The target was a Sphingomonas ribbon-helix-helix protein of the CopG family, or possibly one domain of it: MTNLPIPLTTKTVSTKVAPDAWGRVGELAARLGARKSDIVSICLLFMDEELIEQKLAEQARALESMPKAVRGLLRDADKLNADQRRAIIEALSDPE

The starting binder was a nanobody: EVQLVESGGGLVQAGGSLRLSCVASGITIEFHVMAWYRQPPGNERDWVATILSGLTDYADSVKGRFTVSRDNAKNTLYLQMNSLEPEDTATYYCWDKNSRIWGQGTLVTVSS

Co-folded model of the target and the binder:
Amino acid sequence: MTNLPIPLTTKTVSTKVAPDAWGRVGELAARLGARKSDIVSICLLFMDEELIEQKLAEQARALESMPKAVRGLLRDADKLNADQRRAIIEALSDPE
Amino acid sequence: EVQLVESGGGLVQAGGSLRLSCVASGITIEFHVMAWYRQPPGNERDWVATILSGLTDYADSVKGRFTVSRDNAKNTLYLQMNSLEPEDTATYYCWDKNSRIWGQGTLVTVSS
Repeated sequence: MTNLPIPLTTKTVSTKVAPDAWGRVGELAARLGARKSDIVSICLLFMDEELIEQKLAEQARALESMPKAVRGLLRDADKLNADQRRAIIEALSDPE
Repeated sequence: EVQLVESGGGLVQAGGSLRLSCVASGITIEFHVMAWYRQPPGNERDWVATILSGLTDYADSVKGRFTVSRDNAKNTLYLQMNSLEPEDTATYYCWDKNSRIWGQGTLVTVSS
């Protein structure tokens, strides 16, 4: 691992991140022999605002294609218990 | 044009494994409700598994043996099938609820 030449001011942050997104950080860190913190910092410094807007719009369109009752539940999915999550998936699995 | 194309089917002995793929084009499936169905010979199409983001659910007959997953970078849905049984013999279909599109199907035959 290459040492940085000068210590810089850093900020510790806490937020929820999708498990598959965090998994990708871990996979890349292992493959490149890099720290996860460096990978995250690079992603944030070079983030593509237009791509982010596009992805948020895609997410919104996907949610809008769902039944209205289900849309409210999916916005608060982290608060749903396992039975509620199963019921939602079962309702969404009917091709009608 | 929106298409879902399944692949990975074939002939396998009981106890074996297969991985099915469903490549989507013309749509981005990242935030969609996606599912696998199967149609055994001479029977109706049966639900197998559904995925929405990180949420998954499975038919009781395949739970513990099959795993649905998604690779958003490749716009591809997967079905990992382990411990296959002759009763798993069917044509497997990929389905996107948001666009209401079905794939063409891929045949899986499990011999005893």

Numbering runs sequentially along each chain, not by an antibody scheme. The site was largely helical, combining polar target residues (Asp20, Lys55, Glu58, Gln59, Arg61, Ser65, Arg85) with nonpolar ones (Ala62, Leu74, Ile89, Leu92). Loops supplied Met66, Leu80 and the stretch from Ser93 to Pro95. All complexes were modeled, so structures and binding outcomes alike are predictions, not measurements.

Each mutant was compared with the reference, the best design up to that point. The first reference, the starting nanobody, could not be placed reliably on the target.

## Mutant 1

The combination of F31V in CDR1, T50P and L55M in CDR2, and N98G in CDR3 was predicted to be unfavorable for binding. Neither design had a dependable pose, so contacts could not explain the loss.

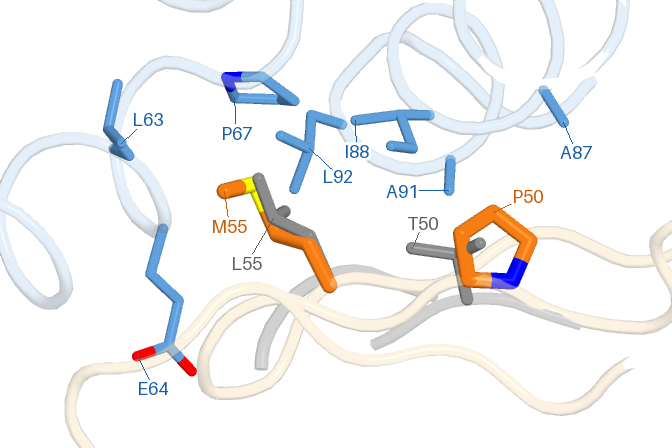
L55M and T50P near target Leu63, Ile88 and Leu92, with the old binder superimposed on the new pose (old side chains gray, new orange, target blue). Each close-up shows one of several predicted models, with close polar atoms joined by dashes; the description keeps to bonds found in a majority of the models.

## Mutant 2

T50R was classed as affinity-reducing in the prediction. A long, charged side chain replaced a small polar one in CDR2, but its surroundings remained uncertain.

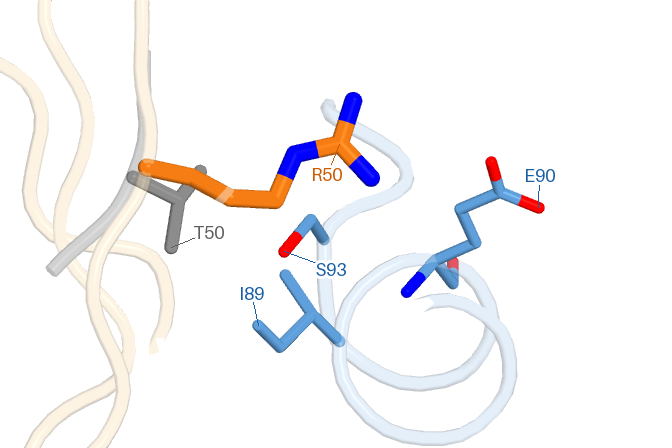
T50R beside target Ile89, Glu90 and Ser93.

## Mutant 3

With F31N, predicted binding worsened. Exchanging a CDR1 ring for a small amide may have removed useful nonpolar surface, although no reliable complex was available to support this.

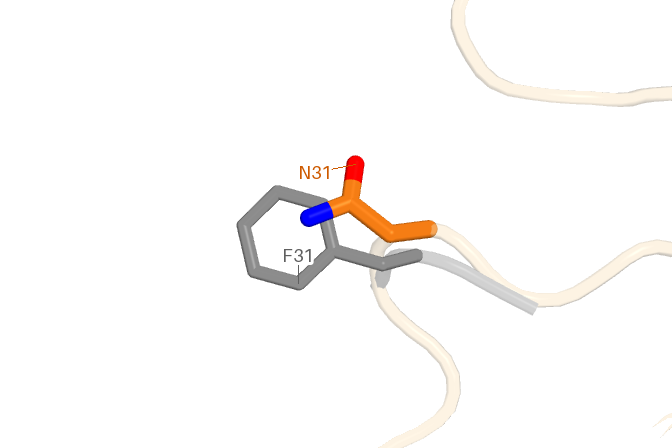
F31N, with the old binder superimposed on the new pose and no target residue close enough to draw.

## Mutant 4

The N98W mutant's modeled engagement with the target likely remained steady. A large aromatic group in CDR3 left the pose as unsettled as before.

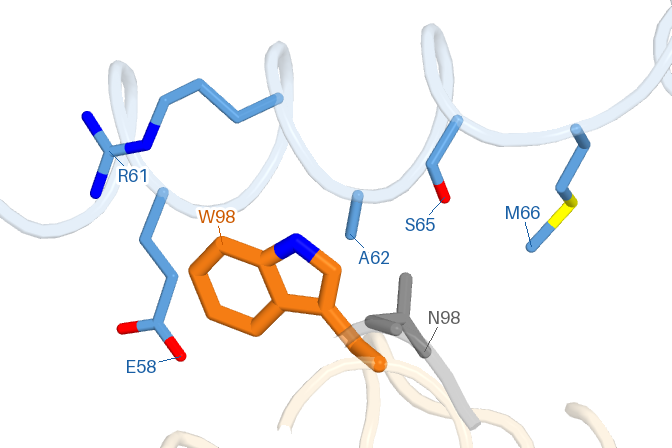
N98W near target Glu58, Arg61, Ala62 and Ser65.

## Mutant 5

L55I was predicted to be neutral for binding. It only moved the branch point of a nonpolar CDR2 side chain. The pose stayed uncertain, and the starting nanobody remained the reference.

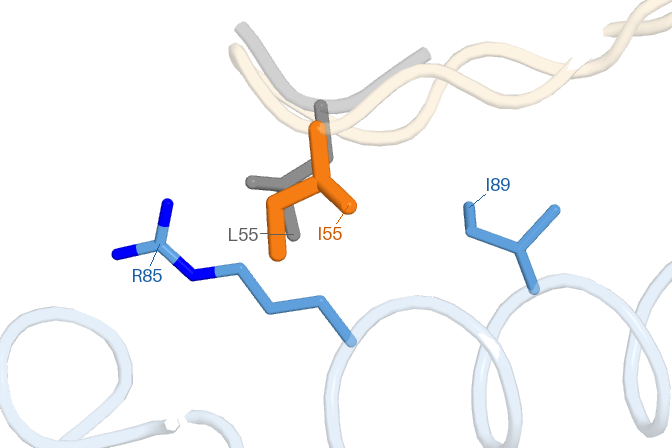
L55I beside target Arg85 and Ile89.

## Mutant 6

The computed effect of K97R was affinity-enhancing. Whereas binder Lys97 had no assignable contacts, Arg97 in CDR3 lay against target Leu92 and hydrogen-bonded to its backbone. Both side chains are positive, so the gain probably came from the broad guanidinium group, which offers more ways to reach a backbone carbonyl. This mutant became the reference.

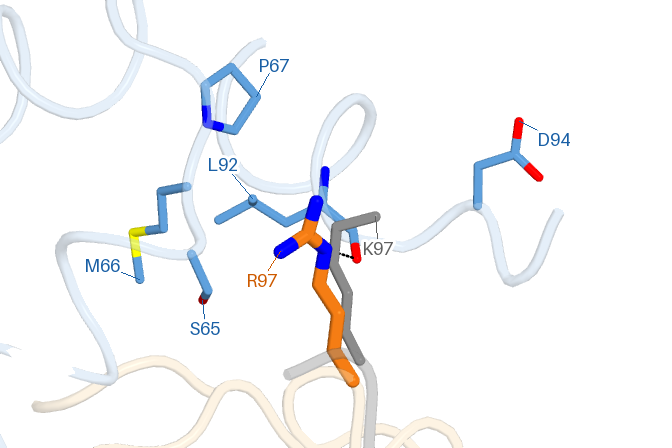
K97R among target Ser65, Met66, Pro67 and Leu92.

## Mutant 7

After R100K, predicted binding held. Arg100 in CDR3 had only grazed target Asp94 and Pro95, so lysine's lack of a lasting contact apparently cost little. Binder Glu30 also came near the like-charged target Glu58. The mutation was not kept.

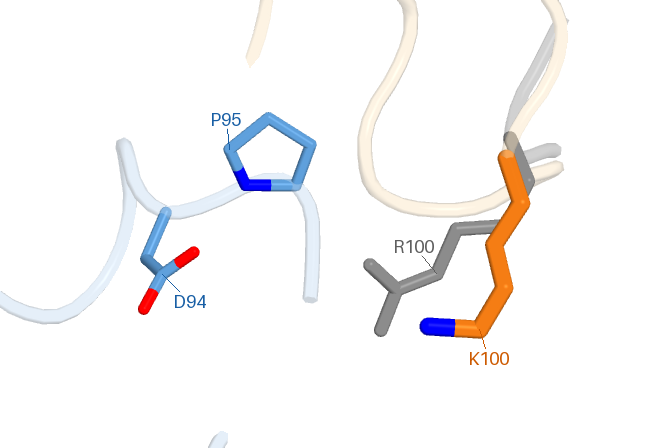
R100K near target Asp94 and Pro95.

## Mutant 8

The F31W mutant was expected to engage the target about as well as the reference. Binder Phe31 had rested on target Glu58 and Gln59, and tryptophan also reached Lys55. The wider contact brought no evident benefit, and phenylalanine stayed.

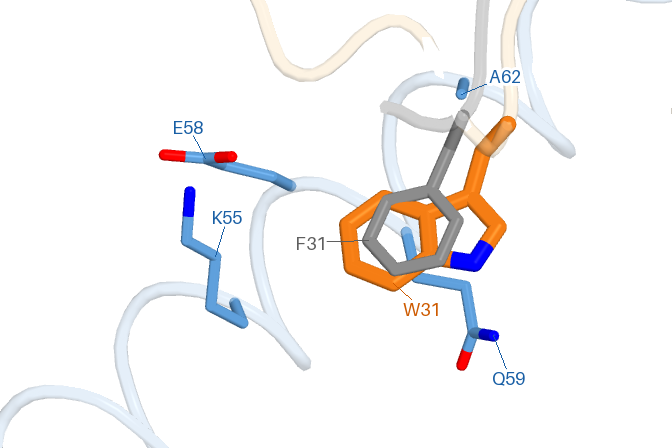
F31W beside target Lys55, Glu58 and Gln59.

## Mutant 9

N98L was predicted to be strongly favorable for binding. Asn98 in CDR3 had merely brushed target Ala62 and Ser65, whereas leucine settled against Arg61 and Ala62. An alanine methyl group and the hydrocarbon stem of an arginine can form a small nonpolar patch, which plausibly suited leucine better than an amide.

Hydrogen bonds also appeared elsewhere: the backbone of binder Thr28 and binder His32 both bonded to target Glu58, and binder Arg97 reached the backbone of target Ser65. Tryptophan at position 98 had not helped, perhaps because of its shape or because it was tried before K97R. N98L was carried forward.

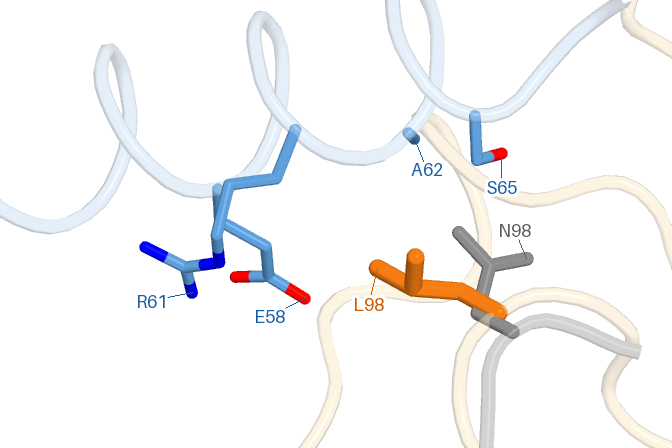
N98L near target Arg61, Ala62 and Ser65.

## Mutant 10

Together, T28E, T50V, W95R and R97I were computed to be severely affinity-reducing. In the reference, binder Thr28 had hydrogen-bonded to target Lys55 and Glu58, Thr50 to target Ser93, and Arg97 to target Ser65 and Leu92, while Trp95 lay against target Pro95. The mutant had no reliable pose. Valine and isoleucine side chains cannot form hydrogen bonds, and glutamate might have repelled Glu58, but no single mutation could be blamed.

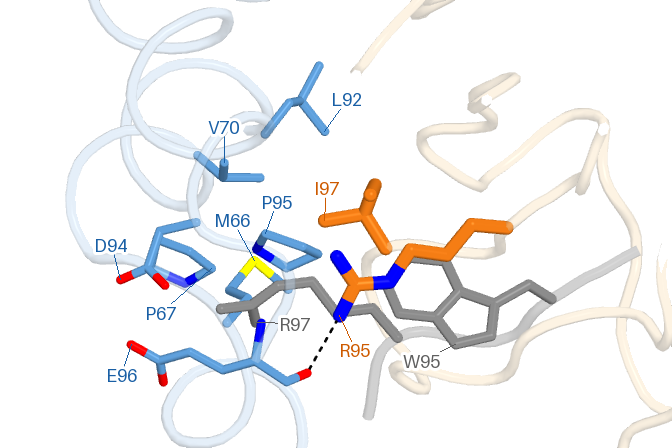
R97I and W95R near target Met66, Leu92 and Pro95.

## Mutant 11

When R100K was repeated in the Leu98 background, predicted binding held. Binder Arg100 now hydrogen-bonded to the backbone of target Pro95, while lysine found no stable partner. That bond therefore seemed dispensable, and the reference was unchanged.

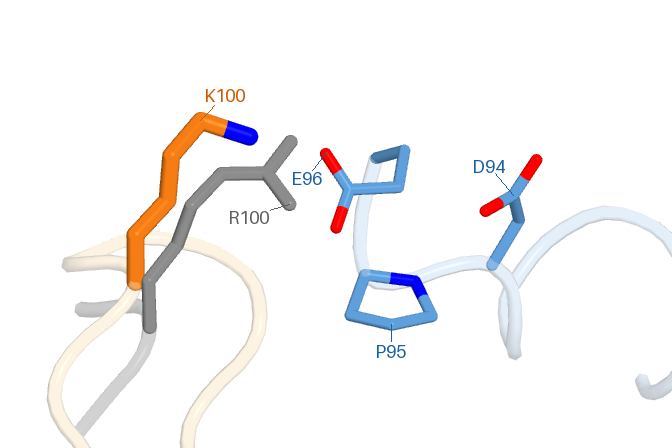
R100K near target Asp94, Pro95 and Glu96.

## Mutant 12

The H32R mutant's modeled hold on the target likely weakened. His32 in CDR1 had hydrogen-bonded to target Glu58, but arginine, despite its complementary charge, only skimmed Ala62. Binder Arg97 also lost its bond to the target Ser65 side chain, and binder Glu30 approached the like-charged target Asp20. The compact histidine apparently fitted this position better, and it was retained.

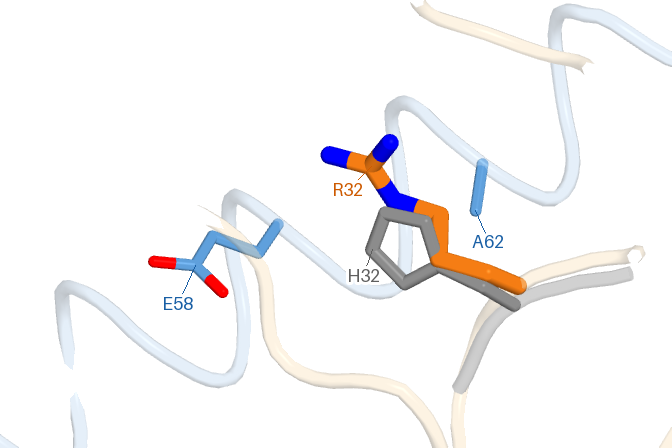
H32R beside target Glu58 and Ala62.

## Mutant 13

The set F31Q, T50L, L55D and D57L was predicted to be highly unfavorable for binding. Binder Phe31 had covered target Lys55, Glu58 and Gln59. In CDR2, Thr50 and Asp57 had met target Ile89, with Thr50 also bonding to target Ser93, and Leu55 had leaned on target Leu80 and Arg85. The mutant could not be placed with confidence. Added polarity at positions 31 and 55 and the missing threonine hydroxyl were plausible but inseparable causes.

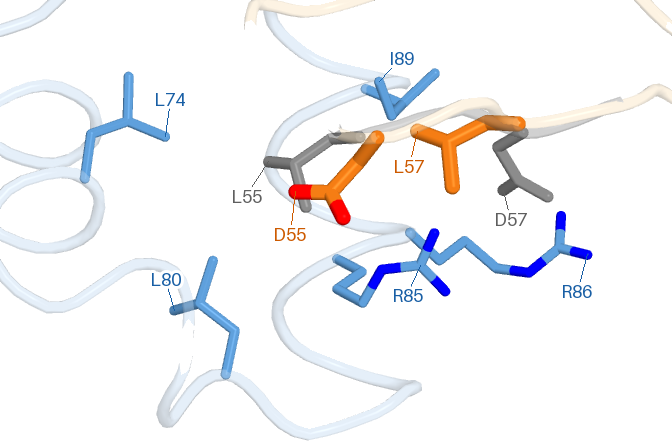
D57L and L55D, superimposed on the reference pose, near target Leu80, Arg85 and Ile89.

## Mutant 14

E30S, F31L, S53G and T56Y were jointly classed as affinity-enhancing in the prediction. In CDR1, Leu31 preserved phenylalanine's packing against target Lys55, Glu58 and Gln59, while Ser30 gave up a faint contact with target Ala18. In CDR2, position 53 had no lasting contact before or after, and Tyr56 just reached target Ile89, which threonine had not.

The clearer gains lay in the framework, where binder Trp47 hydrogen-bonded to target Ser93 and binder Arg70 formed a salt bridge with target Asp20. Removing Glu30, which had approached acidic target residues in earlier mutants, may have eased repulsion, but this was never tested alone. All four mutations entered the reference.

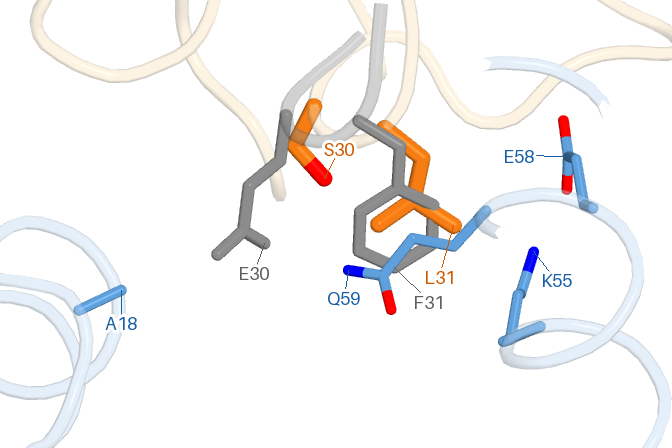
F31L and E30S near target Ala18, Lys55, Glu58 and Gln59.

## Mutant 15

With I27L, T28V, L31G and R97L, modeled engagement likely fell sharply. No dependable pose remained. Binder Ile27 had hardly met target Glu58, but the other mutations removed the hydroxyl of Thr28, the packing side chain of Leu31 and the guanidinium of Arg97. Any of these losses could have mattered, and the set was discarded.

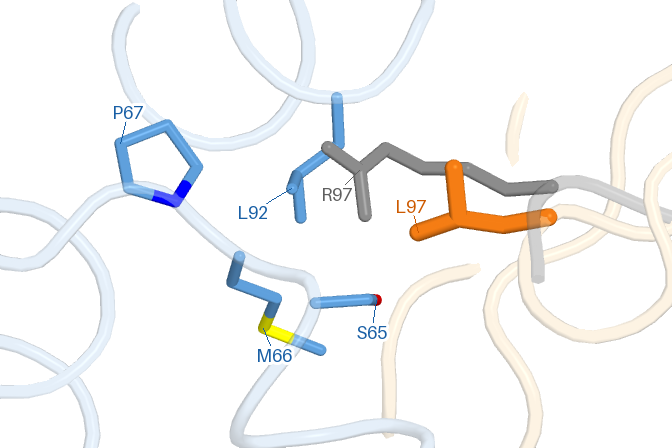
R97L, superimposed on the reference pose, near target Ser65, Met66, Pro67 and Leu92.

## Mutant 16

R100K, made in the updated reference, was predicted to be neutral for binding. Binder Arg100 had hydrogen-bonded to the backbone of target Asp94, whereas lysine only brushed Asp94 and Pro95. Arginine's shifting partners from one reference to the next suggested a loose edge of the interface. The mutation was not adopted.

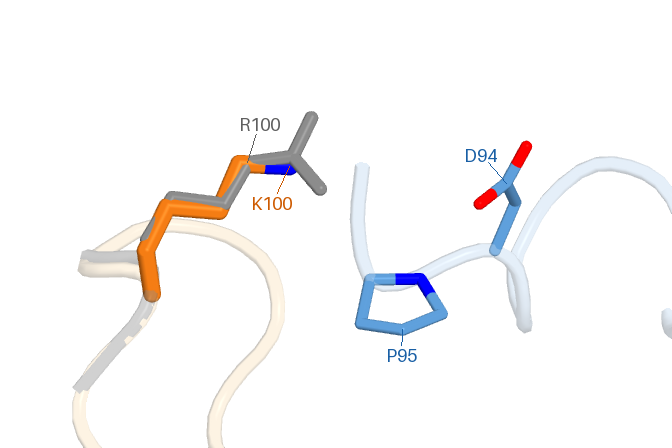
R100K beside target Asp94 and Pro95.

## Mutant 17

The computed effect of L31W was affinity-reducing. Tryptophan touched the same target residues as leucine: Lys55, Glu58 and Gln59. However, binder Thr28 and His32 lost their packing against target Lys55 and Glu58, respectively, and the salt bridge from binder Arg70 to target Asp20 disappeared. Since tryptophan had been tolerated in mutant 8, its bulk probably disturbed a close fit that had developed only later. Leucine was retained.

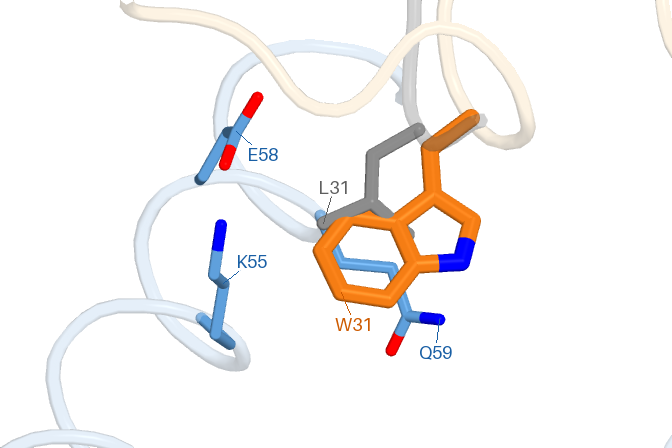
L31W beside target Lys55, Glu58 and Gln59.

## The resulting design

The best design overall was mutant 14: EVQLVESGGGLVQAGGSLRLSCVASGITISLHVMAWYRQPPGNERDWVATILGGLYDYADSVKGRFTVSRDNAKNTLYLQMNSLEPEDTATYYCWDRLSRIWGQGTLVTVSS

It carried E30S, F31L, S53G, T56Y, K97R and N98L and was predicted to bind far better than the starting nanobody, although confidence in its modeled interface was only moderate.

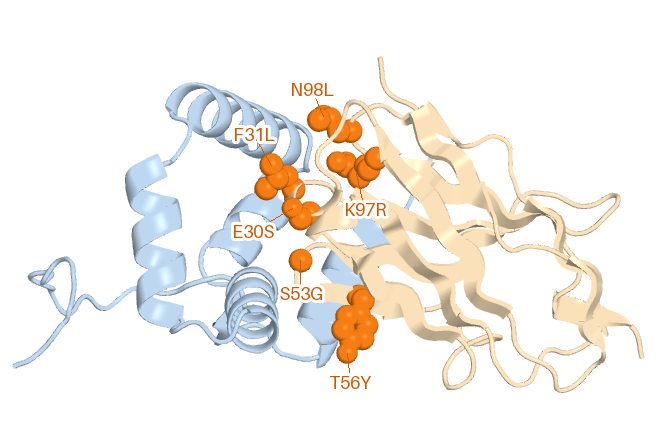
The final complex, with the target pale blue, the binder pale orange and the mutated side chains as orange spheres.

The predictions most clearly favored two CDR3 residues: arginine at 97, hydrogen-bonding to target Ser65 and the Leu92 backbone, and leucine at 98, covering target Arg61 and Ala62. In CDR1 they favored compact hydrogen-bonding residues, Thr28 and His32, around target Glu58, with a medium-sized nonpolar side chain at 31.

Other contacts were supported mainly by the model. Binder Trp47 and Thr50 met target Ile89 and Ser93, binder Leu52 covered target Met66 and Leu74, and the binder's aromatic Tyr37, Trp95 and Trp102 gathered around target Pro95. Binder Arg70 and Asn72 supplied polar partners for target Asp20. Position 100 accepted arginine or lysine.

The predictions argued against arginine at 32 or 50, asparagine at 31, and tryptophan at 31 once the neighboring contacts had formed. More tentatively, they disfavored an acidic residue at 30. The largest predicted losses came from replacing several hydrogen-bonding and packing residues at once.